Biochemist: Which surface of the target does the binder cover? The target is a head decoration protein from a Neisseriales bacterium.

Target sequence: MEVKMPNVFKDEYQNYDNLLTEATVKYTTGTETLQKGNKLKRGAVLGYISGTDKVTLVNKGATDTSKSVYCILATDIDATDKDMVVPVYYSGGFNTRNLTFGGNDTYKDHKLSARLVSIFFNSIPRG

Starting minibinder: SRRLERLLRREYELVEARRSGDSRYFKIPRDDGVTAYIAFQPDNVDIWIMPERGRLFARRFPPDLSDEEALAALREAFRIFDERRQ

A model of the two together, with the target as the first chain:
């Protein structure tokens, strides 16, 4: 039986961006389940929803554990209508210009919780 | 599927099969710290290769990949990823 490589794929992510900063520390990675209702870009900052085993865009106004940083989304994902499995970074250094947060939050609102889980926000002033 | 899981376990030493909601995926860690994922989402199939350092490699496919096509896509993704690292 001959199996051909699929000729059609929707996307190949060769993300050229400055999300990952220069660091000697390893970027630990994994997957999470992104809760439906989220359409997000690589660099979205995610919180964990206790009891559901899902993640969502972090928001300091949340009443659950998703108010605190858990991981960083590694690729663009459209989970508007359905939960989706997504690749994430659990640790490393990240350029604040490439991060996104829920509501009106900024990296300053989440810097402490991020550091506590080995996620470091790095501001690059030359720009 | 059970067939894809069996095919993966024949070829790769470590294969973790997981389910979440309407999605399922396989996690395939390598000895060099690179981990691949193949995720069967409701409307597409994603393949991710995530090194400990450097850029994520990702491809997204239509949802109708057969088990054999998915395995072939994973092999090709590994091949491309490894070539680009050299």

Structural biologist: It covers the target's N-terminal stretch, from Val3 to Tyr16, the segment from Thr24 to Thr33, and the neighboring run from Lys82 to Pro87. Every structure and every verdict on binding here is computed, not measured. Each candidate carries mutations in the binder and is compared with the working design, the best one so far.

Biochemist: What happens with L56K+E68L?

Structural biologist: It underperforms in silico. Loop residue Leu56 rests on the target's Pro87, whereas lysine moves to Ala74 and Thr75 and hydrogen-bonds to Asn15. In the second helix, Leu68 hardly reaches the target's Val3, which glutamate touches. Either lost contact could outweigh the new bond.

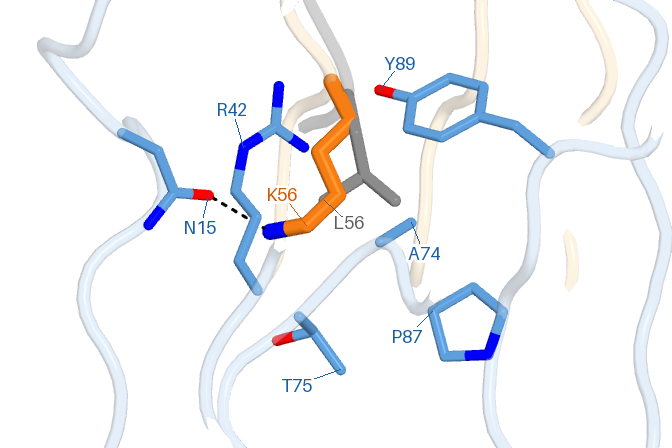
L56K near the target's Asn15, Ala74, Thr75 and Pro87, with the old side chain gray, the new one orange and target residues blue. These views use one predicted model apiece and draw its polar contacts as dashes; a bond that most other predictions lack is treated as absent in the text.

Biochemist: And L14R+R55E?

Structural biologist: Computed binding goes up, and this becomes the working design. Loop residue Arg55 touches the target's Tyr16 and hydrogen-bonds to the Asn15 backbone. Glutamate instead forms a salt bridge with the target's Arg42, despite lying near the negative Asp17. Position 14 has no lasting contact either way, so the bridge is the likelier cause, though untested alone.

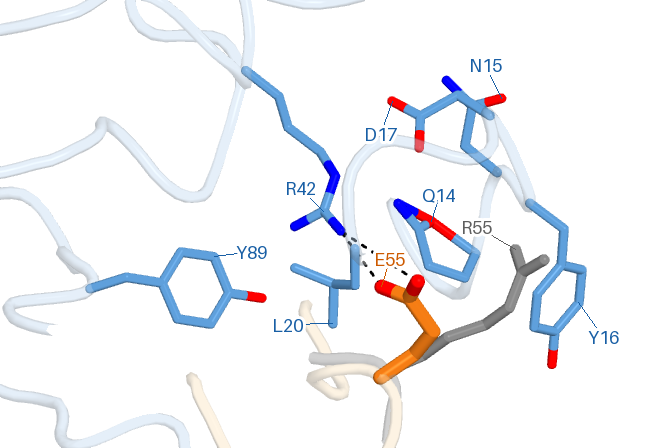
R55E among the target's Asn15, Tyr16, Asp17 and Arg42.

Biochemist: How does A73I+E76D fare?

Structural biologist: The calculation disfavors it. In the binder's second helix, Ala73 sits against the target's Pro6 and Glu76 against Met5, and neither replacement keeps its contact. Branched isoleucine may fit poorly, and aspartate may be too short.

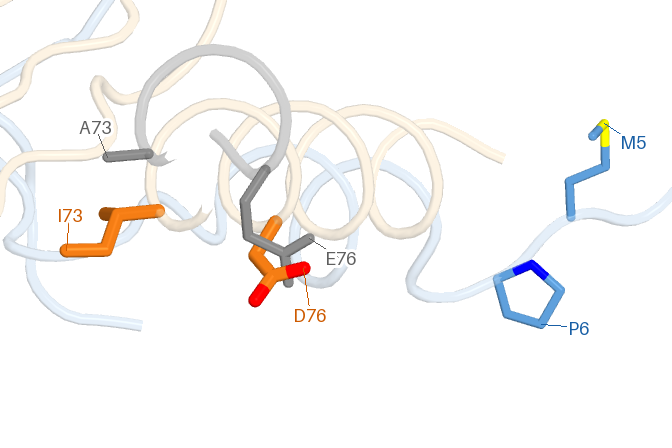
A73I+E76D beside the target's Met5 and Pro6.

Biochemist: What about E55L+L56Q?

Structural biologist: Computed binding drops sharply. Leu55 lies against the target's Gln14 and Asn15 but cannot pair with Arg42. Gln56 keeps contact with the target's Ala74, hydrogen-bonds to its backbone and reaches Asn15. I suspect these additions cannot replace the salt bridge.

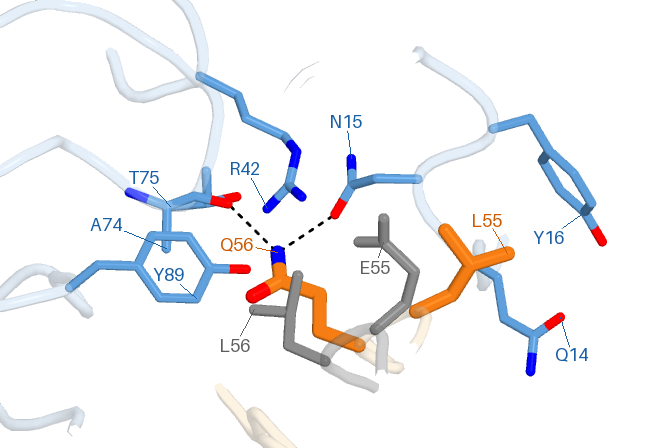
E55L+L56Q near the target's Gln14, Asn15, Arg42 and Ala74.

Biochemist: Suppose we take S20A+E55R?

Structural biologist: That is expected to hurt. In the first strand, alanine lacks the hydroxyl that bonds Ser20 to the target's Thr33. Arg55 forms a salt bridge with the target's Asp17 in place of glutamate's with Arg42. The two partners may not be equivalent, but the missing hydrogen bond could also explain it.

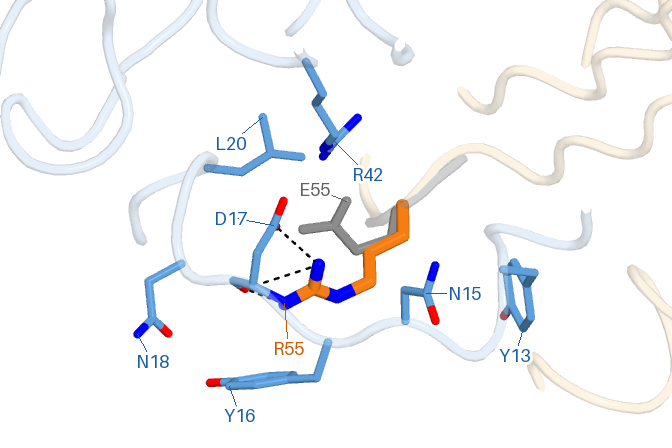
E55R with the target's Tyr16, Asp17 and Arg42.

Biochemist: What does D43W+R60L do?

Structural biologist: It underperforms badly in silico, and the binder can no longer be placed reliably. Loop residue Asp43 normally forms a salt bridge with the target's Lys82, while Arg60, in the fifth strand, lies along Phe9 and Lys10 and pairs with their backbone. Hydrophobic replacements may disturb either site, but without a dependable structure I cannot say which.

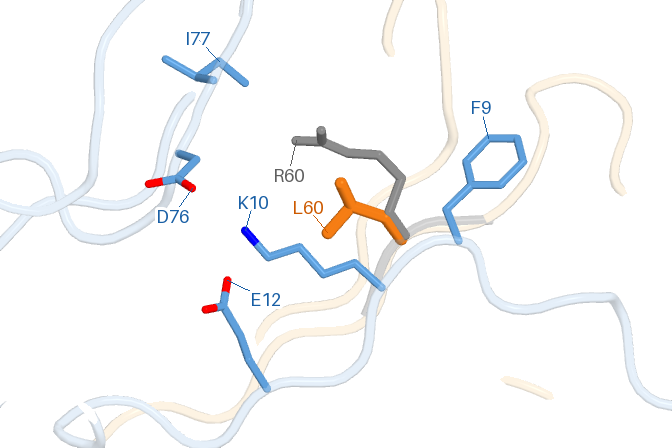
R60L near the target's Phe9, Lys10 and Asp76.

Biochemist: And E52P+R59Q?

Structural biologist: Computed binding goes down. Loop residue Glu52 has a salt bridge to the target's Lys26 and a backbone hydrogen bond to Tyr27. Proline, with no charge or amide hydrogen, keeps neither. In the fifth strand, Gln59 gives up arginine's bridge to the target's Asp11 and its contact with Val8. Both losses plausibly contribute.

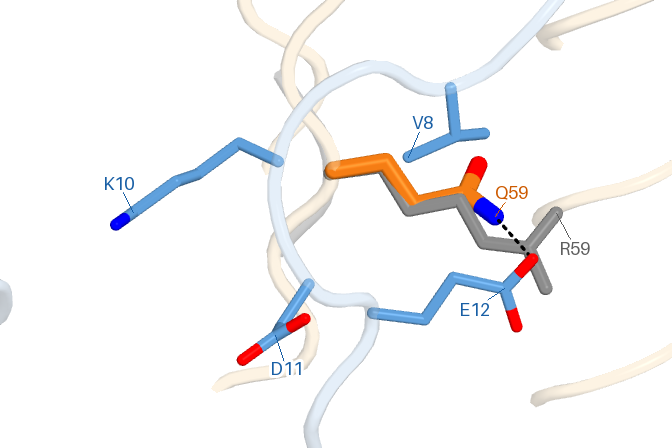
R59Q beside the target's Val8, Asp11 and Glu12.

Biochemist: How about N44Q+F57L?

Structural biologist: This pair is favored by the calculation and joins the working design. In the fourth strand, Asn44 only grazes the target's Met84, while the longer glutamine settles against it. In the fifth, Phe57 just brushes the target's Tyr13, and leucine has no consistent partner here. The binder's Arg60 also gains a hydrogen bond to the target's Asp76 backbone. The extra reach may help, though the mutations are not separated.

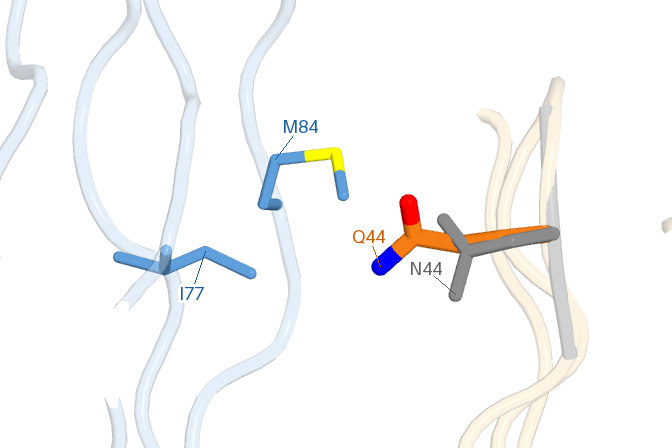
N44Q beside the target's Ile77 and Met84.

Biochemist: What comes of Q41W+F61Q?

Structural biologist: It is expected to hurt a great deal. Trp41, in the third strand, touches the target's Lys82, Met84 and Val85 but loses glutamine's hydrogen bond to the Val85 backbone. Phe61 covers the target's Pro6, Asn7 and Val8, whereas Gln61 retains only Pro6. The binder's Ser20 and Tyr25 also lose their bonds to the target's Thr33 and Thr31, suggesting a wider shift.

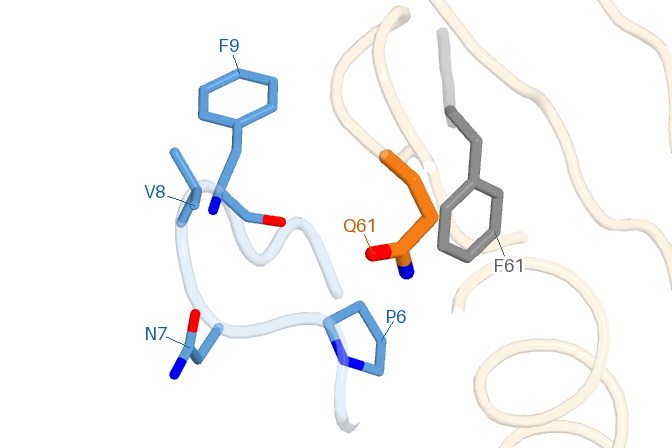
F61Q against the target's Pro6, Asn7 and Val8.

Biochemist: And E52L+L56M?

Structural biologist: Computed binding is essentially unchanged, so the working design stays. Leu52 keeps the backbone bond to the target's Tyr27 but loses the Lys26 salt bridge. Met56 rests on the target's Ala74, which leucine now only skims. A loss and a gain may cancel, or both may be minor.

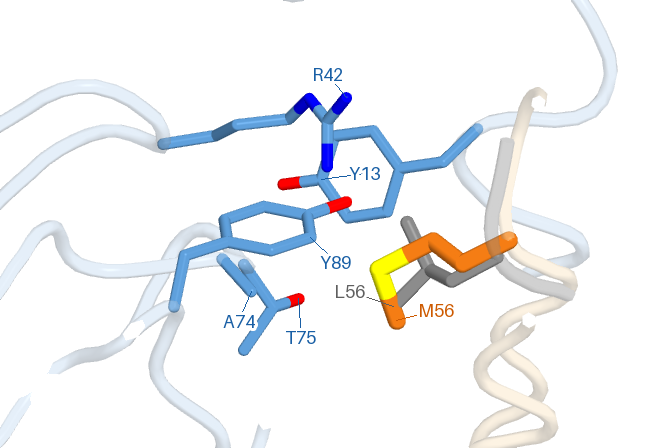
L56M near the target's Ala74, Thr75 and Tyr89.

Biochemist: What about P42Q+M50Y?

Structural biologist: The calculation strongly disfavors it. Gln42, in a loop, touches the target's Lys82 as proline does. In the fourth strand, Tyr50 keeps methionine's contacts with the target's Thr29, Pro87 and Tyr89 and adds backbone hydrogen bonds at Gly30 and Val88. Yet the binder's Glu52 loses its bonds to Lys26 and Tyr27. Perhaps the ring displaces that loop, or the binder needs proline's rigidity.

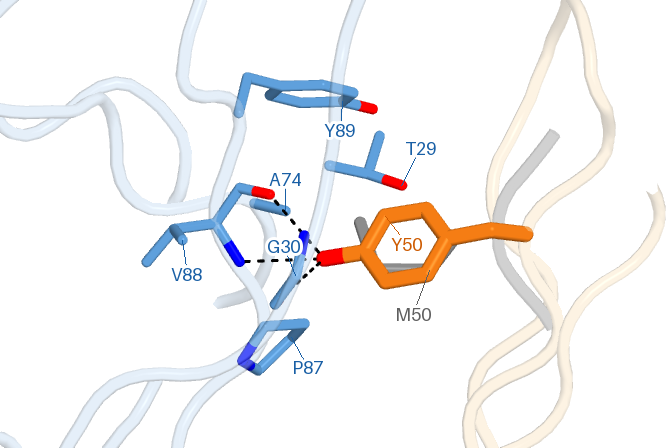
M50Y among the target's Thr29, Gly30, Pro87, Val88 and Tyr89.

Biochemist: How does Q44N+E55R compare?

Structural biologist: It underperforms in silico. Asn44 falls back from the target's Met84. Arg55 finds a salt bridge with the target's Glu12 but sits near Arg42, where like charges probably repel. That fits a preference for glutamate at 55, although both mutations undo earlier changes and either could matter.

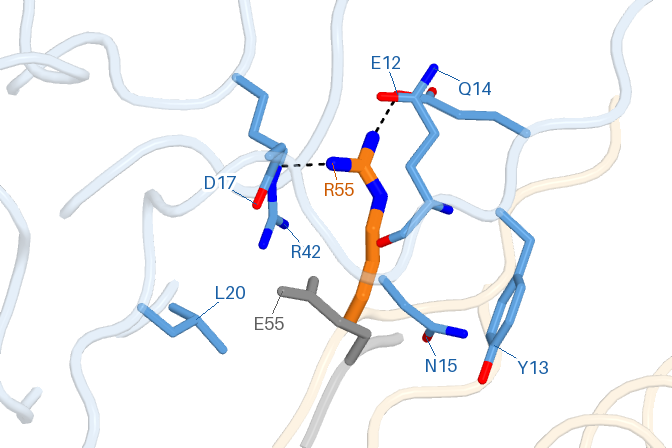
E55R among the target's Glu12, Gln14, Asp17 and Arg42.

Biochemist: And R53Q+A73Y?

Structural biologist: Computed binding goes down. Loop residue Arg53 has no stable partner by now, and glutamine merely brushes the target's Tyr27. Tyr73 extends alanine's contact with the target's Pro6 to Met5 and Val8, and hydrogen-bonds to the Pro6 backbone. Those gains do not explain the decline, though the binder's Trp48, Glu55 and Arg59 lose contacts elsewhere.

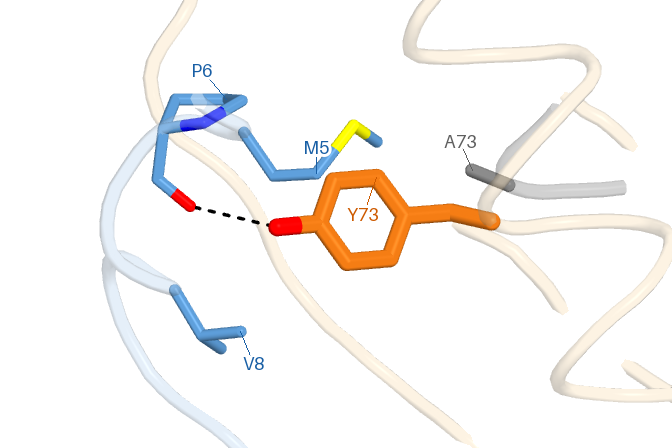
A73Y with the target's Met5, Pro6 and Val8.

Biochemist: What does R53L+A58L give?

Structural biologist: It is expected to hurt severely. Leu53 gains a contact with the target's Tyr27. However, Ala58 in the fifth strand pairs with the backbone of the target's Glu12, and leucine loses that bond. The binder's Glu52 also loses its backbone bond to Tyr27. My inference is that bulk at 58 holds the strands apart.

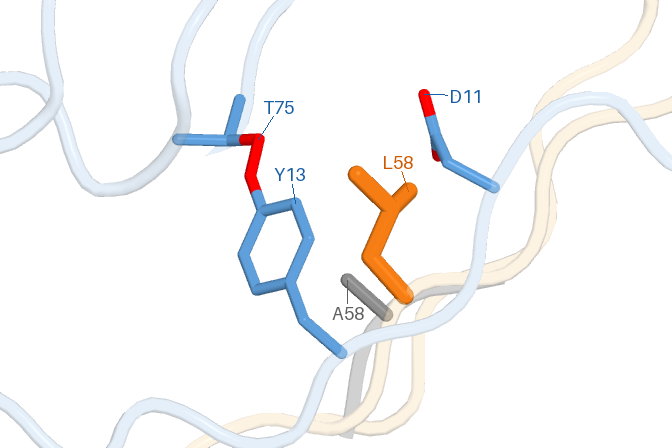
A58L near the target's Asp11, Tyr13 and Thr75.

Biochemist: How about R53F+L56M?

Structural biologist: It outperforms the working design in silico and replaces it. Where arginine has no steady hold, Phe53 lies across the target's Thr24, Val25 and Lys26. Flexible Met56 settles on the target's Ala74 and Thr75. Both seem to fill loosely covered surface. L56M with E52L is roughly neutral, which hints at a role for the ring without proving it.

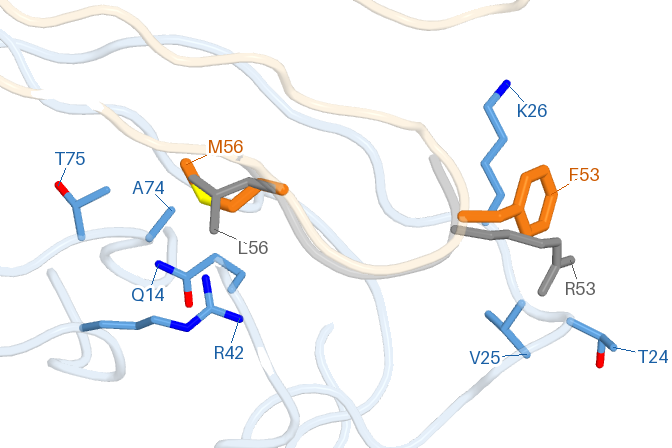
R53F+L56M with the target's Thr24, Val25, Lys26, Ala74 and Thr75.

Biochemist: And F61L+E76Q?

Structural biologist: The calculation sees little difference, so neither is kept. Leu61 leaves the target's Pro6, Asn7 and Val8 for Asp11, and Gln76 leaves Met5 and scarcely touches Tyr13. The contacts do not explain this tolerance, but it suggests that the ring at 61 is not essential.

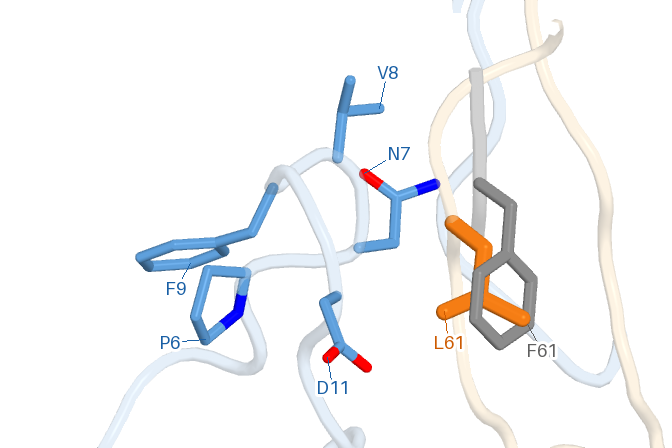
F61L near the target's Pro6, Asn7, Val8 and Asp11.

Biochemist: What happens with M50A+A73Q?

Structural biologist: It is disfavored by the calculation. Ala50 still touches the target's Thr29 but no longer reaches Pro87 or Tyr89, probably leaving a gap on that hydrophobic surface. Gln73 loses alanine's contact with the target's Pro6, which may add to the cost.

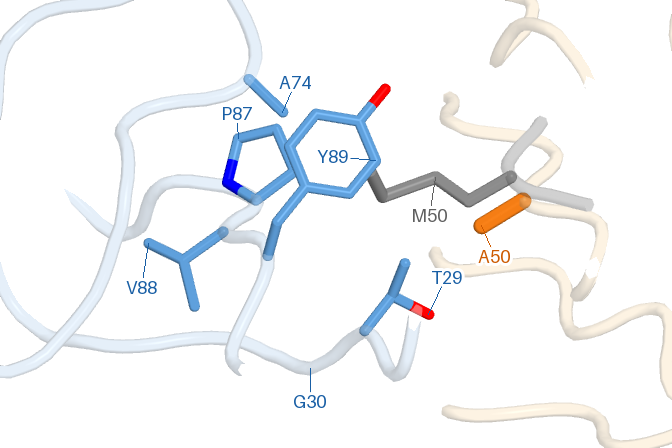
M50A beside the target's Thr29, Pro87 and Tyr89.

Biochemist: And W48R+F61M?

Structural biologist: Computed binding falls steeply, and no reliable arrangement of the complex emerges. Trp48, in the fourth strand, normally covers the target's Val85, Val86 and Pro87, a nonpolar patch ill suited to a charge. Since leucine at 61 is tolerated in another pair, I suspect arginine more than the methionine replacing Phe61 at the target's Pro6 to Val8.

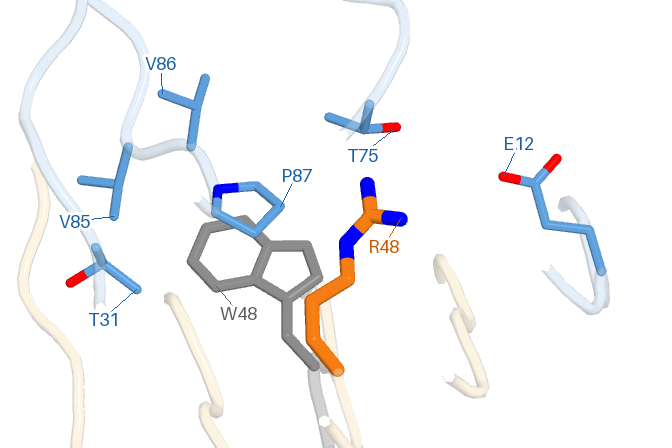
W48R near the target's Val85, Val86 and Pro87.

Biochemist: Which design comes out best overall?

Structural biologist: The one carrying L14R+N44Q+R53F+R55E+L56M+F57L. Its predicted binding is far better than the starting design's, and its interface is modelled with confidence.

Final sequence: SRRLERLLRREYERVEARRSGDSRYFKIPRDDGVTAYIAFQPDQVDIWIMPEFGEMLARRFPPDLSDEEALAALREAFRIFDERRQ

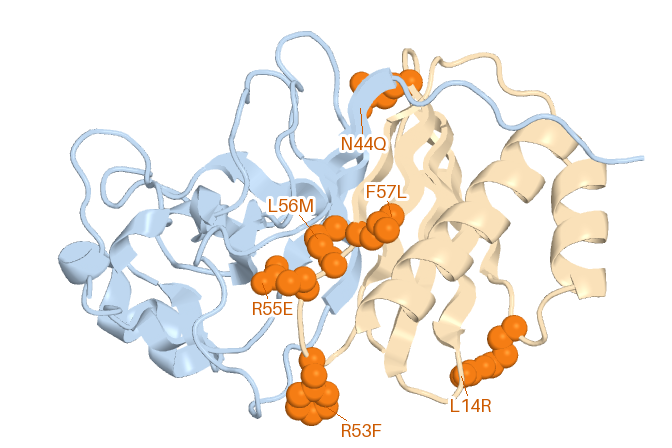
The final complex, with the target pale blue, the binder pale orange and side chains that differ from the start as orange spheres.

Biochemist: So what does this target want from a binder?

Structural biologist: The mutations come in pairs, so single positions are inferences. The predictions favor a hydrophobic center, with the binder's Trp48 and Met50 over the target's Val85 to Pro87 and Tyr89. They also favor a strand, binder residues 58 to 60, paired with the target's Phe9 to Glu12, with a small alanine at 58. Nearby, Phe53, Met56 and Gln44 reach the target's Thr24 to Lys26, Ala74 and Thr75, and Met84, respectively.

Around that center, the favored design matches charges: binder Glu55 to target Arg42, Asp43 to Lys82, Arg59 to Asp11 and, perhaps less critically, Glu52 to Lys26. It keeps hydrogen bonds from the binder's Ser20, Tyr25 and Gln41 to the target's Thr33, Thr31 and Val85, and a small Ala73 against Pro6.

The predictions argue against a charge at binder position 48, tyrosine or alanine at 50, arginine or leucine at 55, proline at 52, tryptophan at 41 or 43, and larger residues at 58 or 73. Added contacts tend not to pay when established hydrogen bonds and salt bridges are lost with them.